# Binder variants against the Nostocales toxin: helices 2 and 5

The binder covers one face of the target's β-sheet, together with the loops at its edge and the tail at its C-terminal end. This surface is mixed: greasy side chains from the strands sit among lysine and arginine, with a glutamate in a nearby loop and a tyrosine in the tail. The target is the cytotoxic translational repressor of a toxin-antitoxin stability system from Nostocales, and the sequence used may be a single domain of it.

Target sequence: MSYQVQVLSTAVQQIERLNSQVQQQVMKKLEDLASNPIPEGARNLAVGENLYLVVINEYRIVYHIQEQDLLITVTKVAHSQDY

The binder is an 89-residue helical minibinder, and residues are numbered sequentially along each chain.

Starting design: MSIRERVREFKRRPFNPDRRILFSLILDVMEDASDEDLEVGFRVLELLASGSSAAEELLRENEERFRRAIKDPESFELFLAAVRYLLSQ

Computed backbone of the complex, before any changes:
């Protein structure tokens, strides 16, 4: 069972501003989320509303899960200081 | 002060980290909204930040406005998810 992952335009822009190594790490994490949407270490940012946060080094990926549609929407990718 | 300046100042307020993320998320999905629509969305945000029960009513009165202003359906669902959570706090 695999989720479709889409990235909001603002999050795309945030990813594009990262250096290429960080971009690759982010893309790998998004790929992993498609098959394991709530991995170990994921934090439920808004209980009951399916908003989650995962961490890569100093960066945070915020995403929304719509279980009925098997859809993950990536909403923010930013350095922890930019929140 | 313009709405865009007020939004910028709002993002700098010392909310706890999770609330700041949720407010920022709501504002991001309205980034391309008209200033008029953003005024209404920002009013909802201000009421949520102050803990006012009026936030829920204002949201309901303007649901079609927000649906139109947030053209991407997934972004609208995200908007609702964030606001509903903040209302429950």
């Amino acid at each position: 069972m695999s989720y479709q992952v889409q990235v909001l335009s603002t999050a795309v822009q945030q990813i594009e501003r990262l250096n290429s190594q960080v971009q690759q790490q982010v893309m790998k994490k998004l790929e992993d989320l498609a098959s394991n949407p709530i991995p170990e270490g994921a934090r439920n940012l808004a209980v009951g509303e399916n908003l989650y946060l995962v961490v890569i080094n100093e960066y945070r990926i915020v995403y929304h899960i719509q279980e009925q549609d098997l859809l993950i929407t990536v909403t923010k990718v930013a350095h922890s200081q930019d929140y | 002060m313009s709405i865009r300046e007020r939004v910028r100042e709002f993002k700098r307020r010392p909310f706890n980290p999770d609330r700041r993320i949720l407010f920022s998320l709501i504002l991001d999905v309205m980034e391309d909204a008209s200033d008029e629509d953003l005024e209404v969305g920002f009013r909802v945000l201000e009421l949520l930040a102050s803990g006012s029960s009026a936030a829920e009513e204002l949201l309901r009165e303007n649901e079609e406005r927000f649906r139109r202003a947030i053209k991407d359906p997934e972004s609208f669902e995200l908007f609702l998810a964030a606001v509903r959570y903040l209302l429950s706090q």

Every structure and every binding effect on this page is a model prediction, not an experimental finding.

In the starting design, two binder helices made the modelled contacts. From helix 2, D18 formed a salt bridge with target R43, D28 formed one with target K76, and I21, L22 and L25 supplied greasy contacts to target L45, L51, T75 and Y83. From helix 5, L78 sat against target L8, H64 and T75, while E74, A81 and Y85 lay around it. Each variant below was built on the working design, meaning the best design at that point.

## E74Q/Y85E

Incorporating E74Q and Y85E was predicted to boost affinity, and the variant became the working design. Both positions are on helix 5. E74 had rested on target Q6 and L71; Q74 made only light contact with Q6, L8, L71 and T73. Y85 had covered target A46 and V47, and E85 kept only A46. On helix 2, L25 picked up target V62 and K76 but lost T75, and S24 lost its hydrogen bond to K76. The local contacts mostly thinned, so they do not explain the gain, and the two substitutions cannot be credited separately.

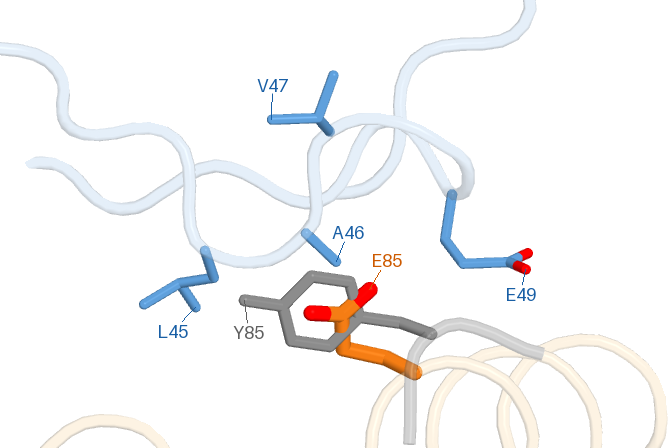
Y85E on the binder, with the old side chain in gray, the new one in orange and target residues L45, A46, V47 and E49 in blue. Throughout, dashed lines are the polar contacts of just the one model drawn; only those that persist from model to model count as bonds in the text.

## I21V/Q74N

I21V/Q74N binding outlook: likely negative, by a large predicted margin, so the working design stayed as it was. I21, on helix 2, had packed against target L45 and Y83, and Q74, on helix 5, had lightly touched target Q6, L8, L71 and T73. The model could not place the variant reliably, so there are no new contacts to compare. Both substitutions shorten a side chain, and lost reach is a possible reason, though the pair leaves open which one mattered.

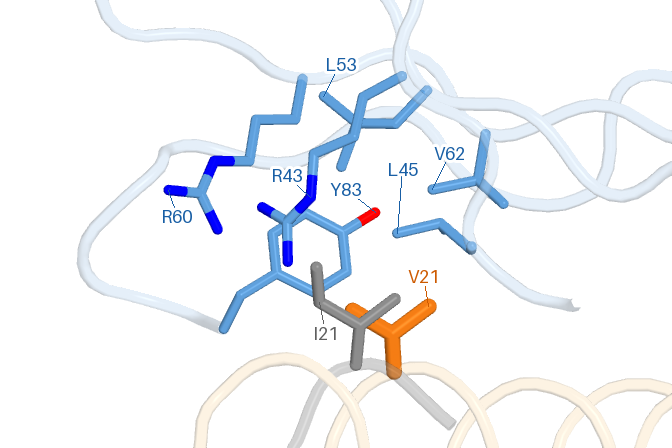
I21V on the binder, with target residues R43, L45, L53, R60, V62 and Y83.

## D28E/L78Q

With D28E and L78Q introduced, the predicted verdict for binding was a large impairment, and the variant was set aside. In the working design, D28 on helix 2 paired with target K76 through a salt bridge and also hydrogen-bonded to target Q14. L78 on helix 5 packed against target L51 and T75. No trustworthy pose came out for the variant. D28E keeps the negative charge but lengthens the side chain, while L78Q puts a polar amide where a greasy side chain had been. The second change looks the more obvious mismatch, but that is an inference, since the two were made together.

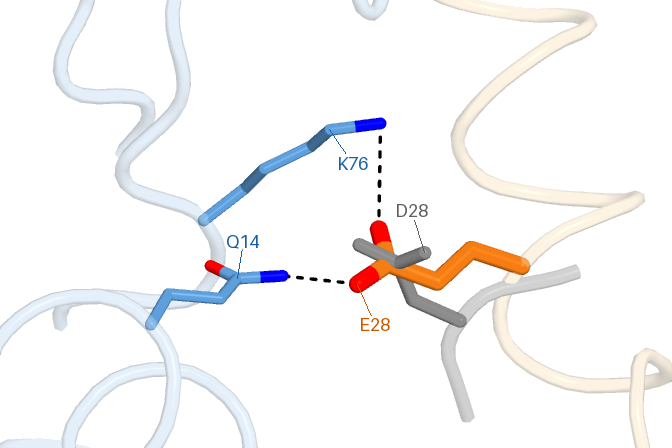
D28E on the binder, with target residues Q14 and K76.

## R20V

The way I see it, R20V was a predicted gain for binding, and it was carried into the working design. R20 sits on helix 2 beside target Y83, near the end of the target chain. The arginine had packed against that tyrosine, and the smaller valine still did. No other contact change was noted. A likely reason is that an uncharged, greasy side chain suits the aromatic ring at least as well as a long charged one. As this substitution was made alone, the predicted gain belongs to it.

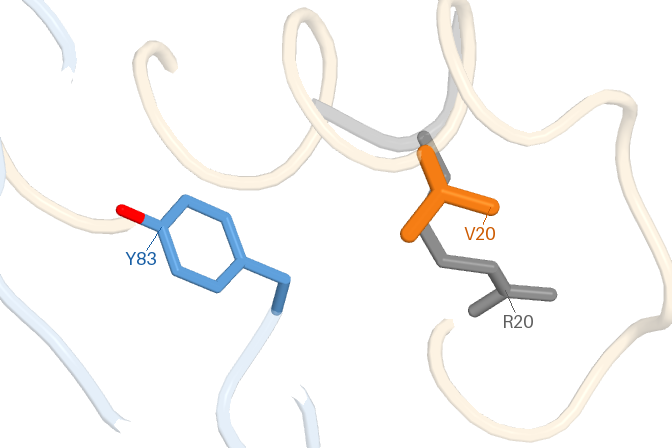
R20V on the binder, with target residue Y83.

## L22M/S75A

This variant, the binder carrying L22M and S75A, was predicted to underperform the working design in binding the target, and it was not adopted. L22, on helix 2, had only grazed target L51; M22 packed against both L45 and L51. S75, on helix 5, had lightly touched target L8, and A75 sat more firmly against it. Both positions therefore gained contact while the prediction got worse. The contacts do not explain the result, which is a useful reminder that more contact does not always mean a better prediction.

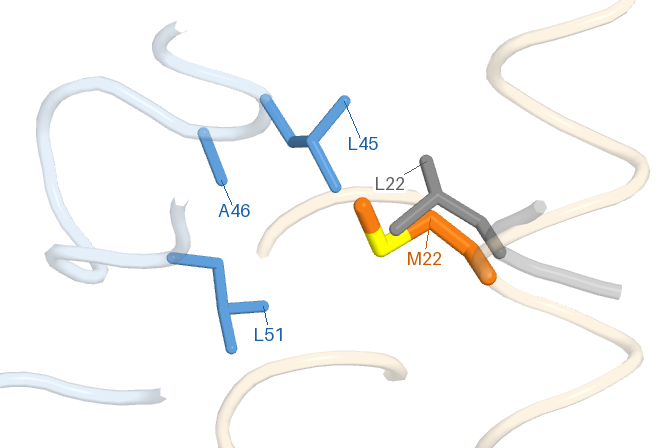
L22M on the binder, with target residues L45, A46 and L51.

## L25I/L78I

Entry type: variant. Change: L25I and L78I. Predicted verdict: stabilizing for binding, and the pair joined the working design. I25, on helix 2, kept target V62 and exchanged K76 for T75. I78, on helix 5, kept T75 and exchanged L8 for H64. Nearby, S24 packed on target K76, and Q74 gained hydrogen bonds to target Q66 and T73, while R84 lost its salt bridge with target E49. Leucine and isoleucine are equally greasy but differ in shape, so a better fit against the sheet is a reasonable inference. The credit is shared between the two.

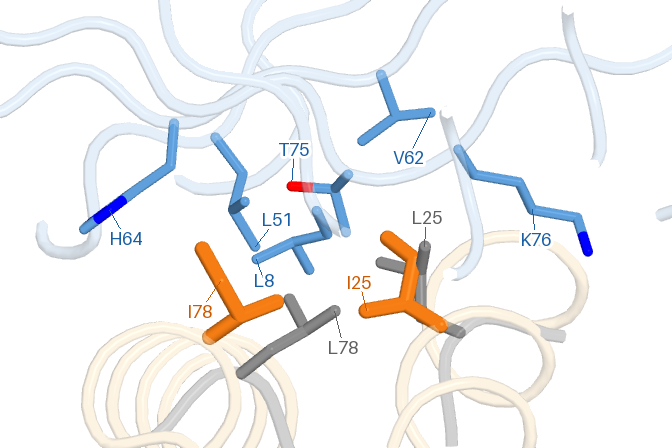
L78I and L25I on the binder, with target residues L8, L51, V62, H64, T75 and K76.

## D28E/E85D

Incorporating D28E and E85D was predicted to reduce affinity severely, and the working design was unchanged. D28 still held target K76 by a salt bridge and Q14 by a hydrogen bond, and E85 on helix 5 rested on target A46. The model found no dependable placement for the variant. Both substitutions preserve charge and change only length, one longer and one shorter, so side-chain length may matter at one or both sites. The pair cannot say which.

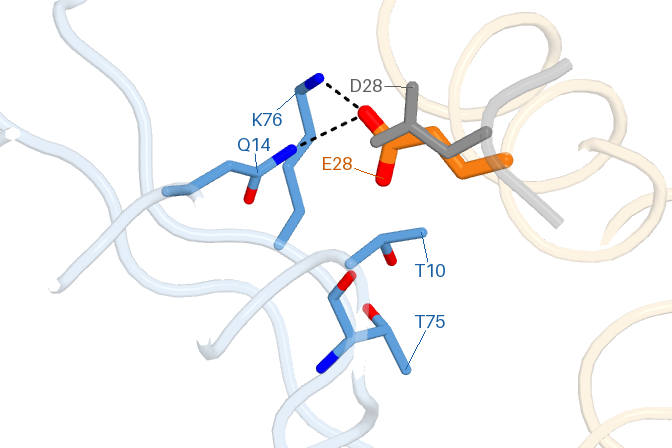
D28E on the binder, with target residues T10, Q14, T75 and K76.

## V29I/I78K

V29I/I78K binding outlook: likely negative, and strongly so in the prediction. The variant was dropped. V29, on helix 2, had only skimmed target L8, whereas I78 packed against target H64 and T75. The variant had no reliable pose. I78K replaces a greasy side chain with a long, positively charged one in a spot lined by L8, L51 and T75, and burying that charge is the likelier problem. V29I is a milder change, but its share was not isolated.

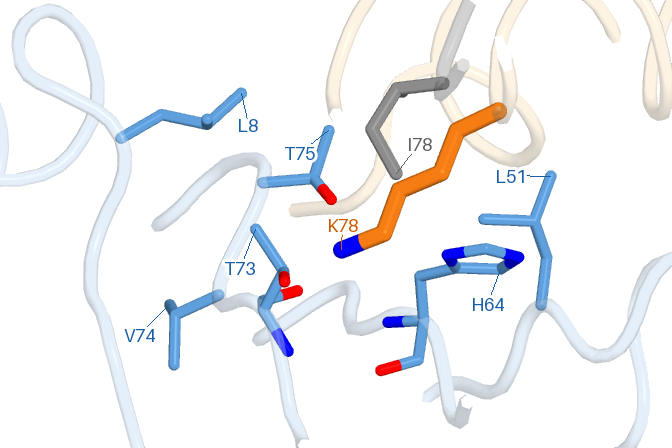
I78K on the binder, laid onto the earlier design's pose, with target residues L8, L51, H64, T73, V74 and T75.

## L22V/I78H

With L22V and I78H introduced, the predicted verdict for binding was impairment, and the working design stood. V22 moved from a light touch on target L51 to packing on V47. H78 reached target L8, H64 and T73 but gave up T75. The whole pose shifted: D18 gained contacts with target L45 and A46, while V20 lost Y83, S24 lost its hydrogen bond to K76, and D28 no longer packed on K76. Histidine is more polar than isoleucine, which may have suited this greasy spot less well, though L22V changed at the same time.

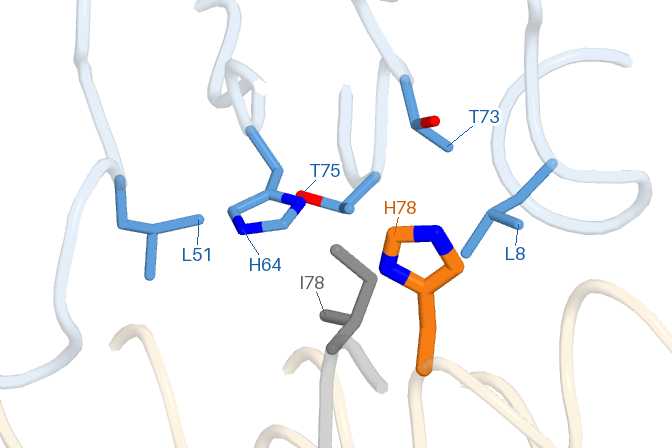
I78H on the binder, with target residues L8, L51, H64, T73 and T75.

## V29M/Q74E

The way I see it, V29M with Q74E was a loss for binding, and the predicted loss was large. The variant was set aside. Q74 had packed on target L8 and T73 and hydrogen-bonded to Q66 and T73; E74 merely brushed Q66. M29 held no steady contact with the target. The pose also shifted, costing V20 its contact with target Y83, I21 its contact with L45, and S24 its hydrogen bond to K76. Q74E adds a negative charge where a neutral amide had been hydrogen-bonding, a plausible cause, but V29M may have contributed.

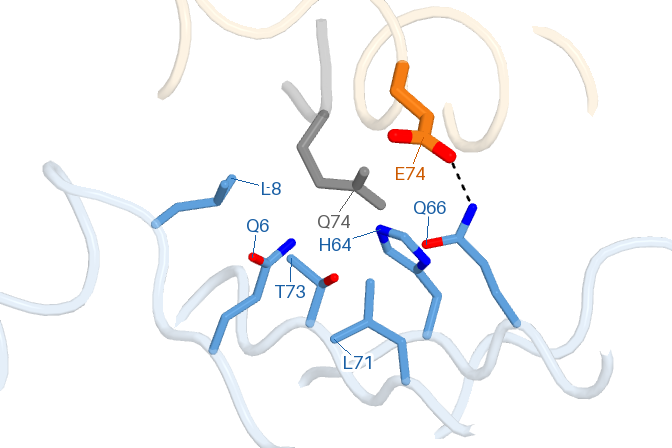
Q74E on the binder, with target residues Q6, L8, H64, Q66, L71 and T73.

## D72R/I78T

This variant, the binder carrying D72R and I78T, was predicted to fall far short of the working design in binding the target, so nothing was carried forward. D72, in the loop before helix 5, had only a slight contact with target L8. I78 packed on target H64 and T75. No credible pose was produced. Threonine is smaller and more polar than isoleucine, so I78T probably gave up greasy contact, while D72R reversed a charge at the edge. Their effects cannot be separated.

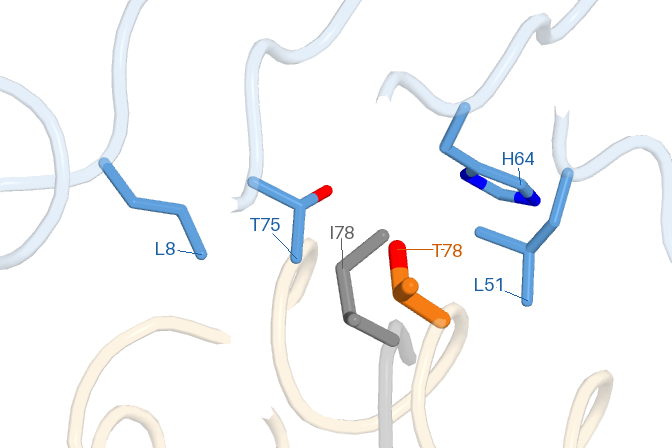
I78T on the binder, laid onto the earlier design's pose, with target residues L8, L51, H64 and T75.

## S24Y/I78Q

Entry type: variant. Change: S24Y and I78Q. Predicted verdict: strongly destabilizing for binding, and the working design was kept. S24, on helix 2, hydrogen-bonded to target K76 and packed against both K76 and Y83. I78 again covered target H64 and T75. The variant could not be placed with any assurance. Tyrosine is far bulkier than serine, and glutamine is polar where isoleucine was greasy; either could be at fault, and the pair does not settle it.

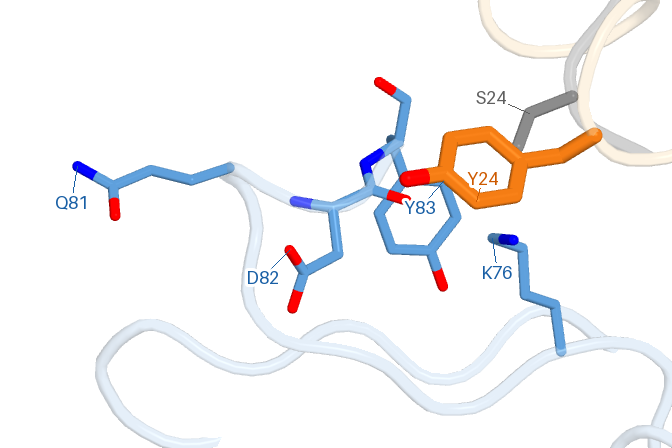
S24Y on the binder, laid onto the earlier design's pose, with target residues K76, Q81, D82 and Y83.

## E31Q/E85D

Incorporating E31Q and E85D was predicted to reduce affinity by a large margin, and the variant was not adopted. Q31, in the loop after helix 2, packed on target T10, which E31 had only grazed. D85 kept target A46 but also came up against target E49, another acid. Elsewhere, S24 lost its hydrogen bond to target K76, and D28 its packing on the same lysine. Repulsion between D85 and E49 is a likely part of the loss, though E31Q was present too.

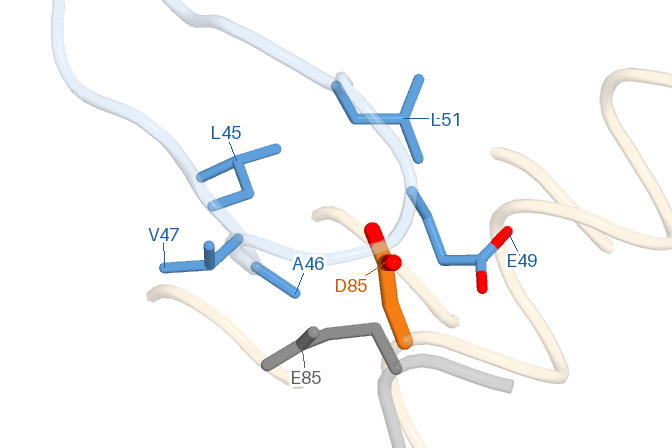
E85D on the binder, with target residues L45, A46, V47, E49 and L51.

## D18L/I21E

D18L/I21E binding outlook: likely negative, with a large predicted drop, and the working design remained in place. D18, at the start of helix 2, had a salt bridge with target R43, and I21 packed on target L45 and Y83. The variant had no secure pose. D18L removes the charge that answered the arginine, and I21E puts a charge where a greasy side chain had met L45. Both look unfavorable on simple chemistry, but their shares are unknown.

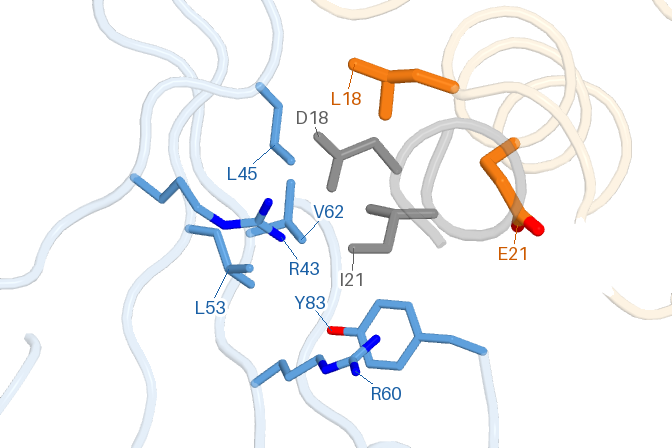
I21E and D18L on the binder, laid onto the earlier design's pose, with target residues R43, L45, L53, R60, V62 and Y83.

## I21L/A81I

With I21L and A81I introduced, the predicted verdict for binding was improvement, and both entered the working design. L21, on helix 2, exchanged target Y83 for L53, R60, V62 and K76 while keeping L45. I81, on helix 5, kept target L51 and added E49 and H64. K11 also came to rest on target Y83, and D18 and L22 on L45. In return, I25 lost V62, D28 lost its packing on K76, and R84 lost its packing on E49. Wider greasy coverage at both positions is the likely reason, with the credit shared.

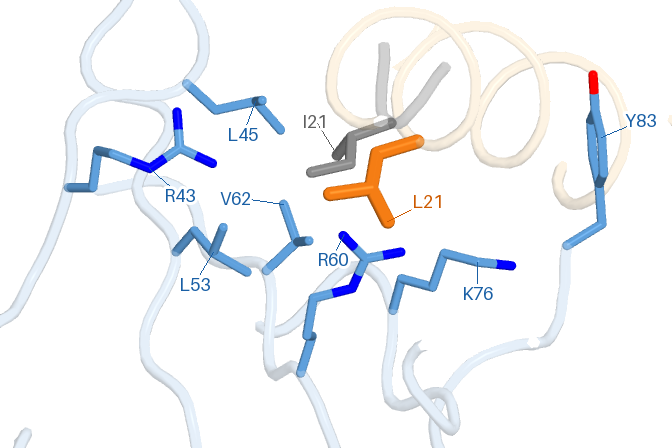
I21L on the binder, with target residues R43, L45, L53, R60, V62, K76 and Y83.

## K11L/S24D

The way I see it, K11L with S24D was a heavy predicted loss for binding, and the working design was left alone. K11, on helix 1, had packed on target Y83, and L11 made no lasting contact. S24 had hydrogen-bonded to target K76; D24 hydrogen-bonded to Y83 instead and lost K76. L21 also let go of target L53 and R60. An acid near a lysine sounds favorable, yet here it did not engage K76. The lost contacts fit the poorer prediction, without showing which substitution drove it.

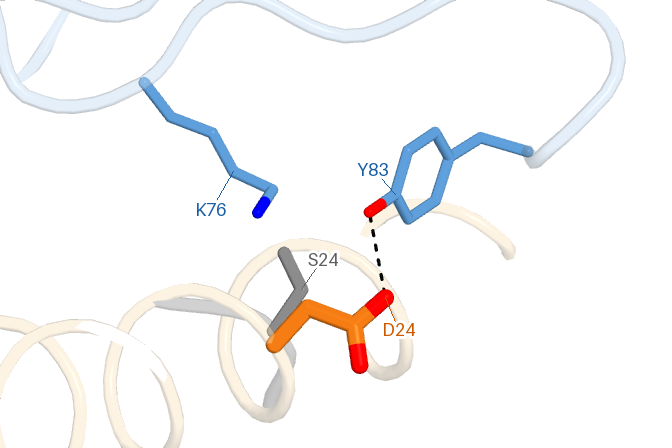
S24D on the binder, with target residues K76 and Y83.

## The final design

The best design overall was the I21L/A81I variant, which also carries E74Q, Y85E, R20V, L25I and L78I. It was predicted to bind far better than the starting design, with a confidently modelled interface.

Final design: MSIRERVREFKRRPFNPDRVLLFSIILDVMEDASDEDLEVGFRVLELLASGSSAAEELLRENEERFRRAIKDPQSFEIFLIAVRELLSQ

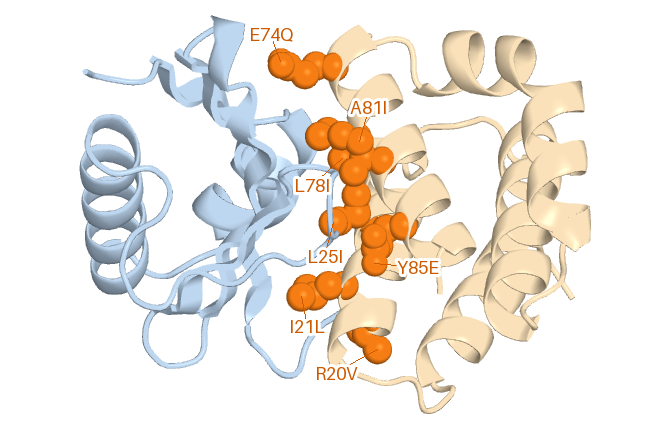
The whole final complex, with the target in pale blue, the binder in pale orange and the side chains that differ from the start as orange spheres.

## What this target wants from a binder

The predictions favor a greasy core flanked by a few well-placed polar contacts. Position 21 is best filled by leucine, which reached target L45, L53 and V62; valine and glutamate there both appeared in much poorer variants. Position 78 wants a branched, greasy side chain, with isoleucine favored against target L8, H64 and T75. Every variant with lysine, histidine, threonine or glutamine at that position was predicted to be worse, although each carried a second substitution. Isoleucine at 81 and 25 appeared in improved pairs. Valine at 20, against target Y83, has the clearest support because it was tested alone.

Around that core, the predictions favor keeping D18 opposite target R43 and D28 opposite target K76 and Q14. Glutamate at 28 was predicted to do much worse in both pairs that carried it. Serine at 24 suits the space by target K76 and Y83, and neither tyrosine nor aspartate looked like a good replacement. At 74, a neutral glutamine is favored over glutamate or the shorter asparagine. At 85, glutamate is favored over aspartate, which was modelled close to target E49.

What to avoid, then, is polarity or charge at 78, acid crowding E49, and changes in length at the charged contacts. Most of these lessons come from paired substitutions, so they are better treated as leads than as rules. Extra contact alone is also a poor guide, as L22M/S75A showed.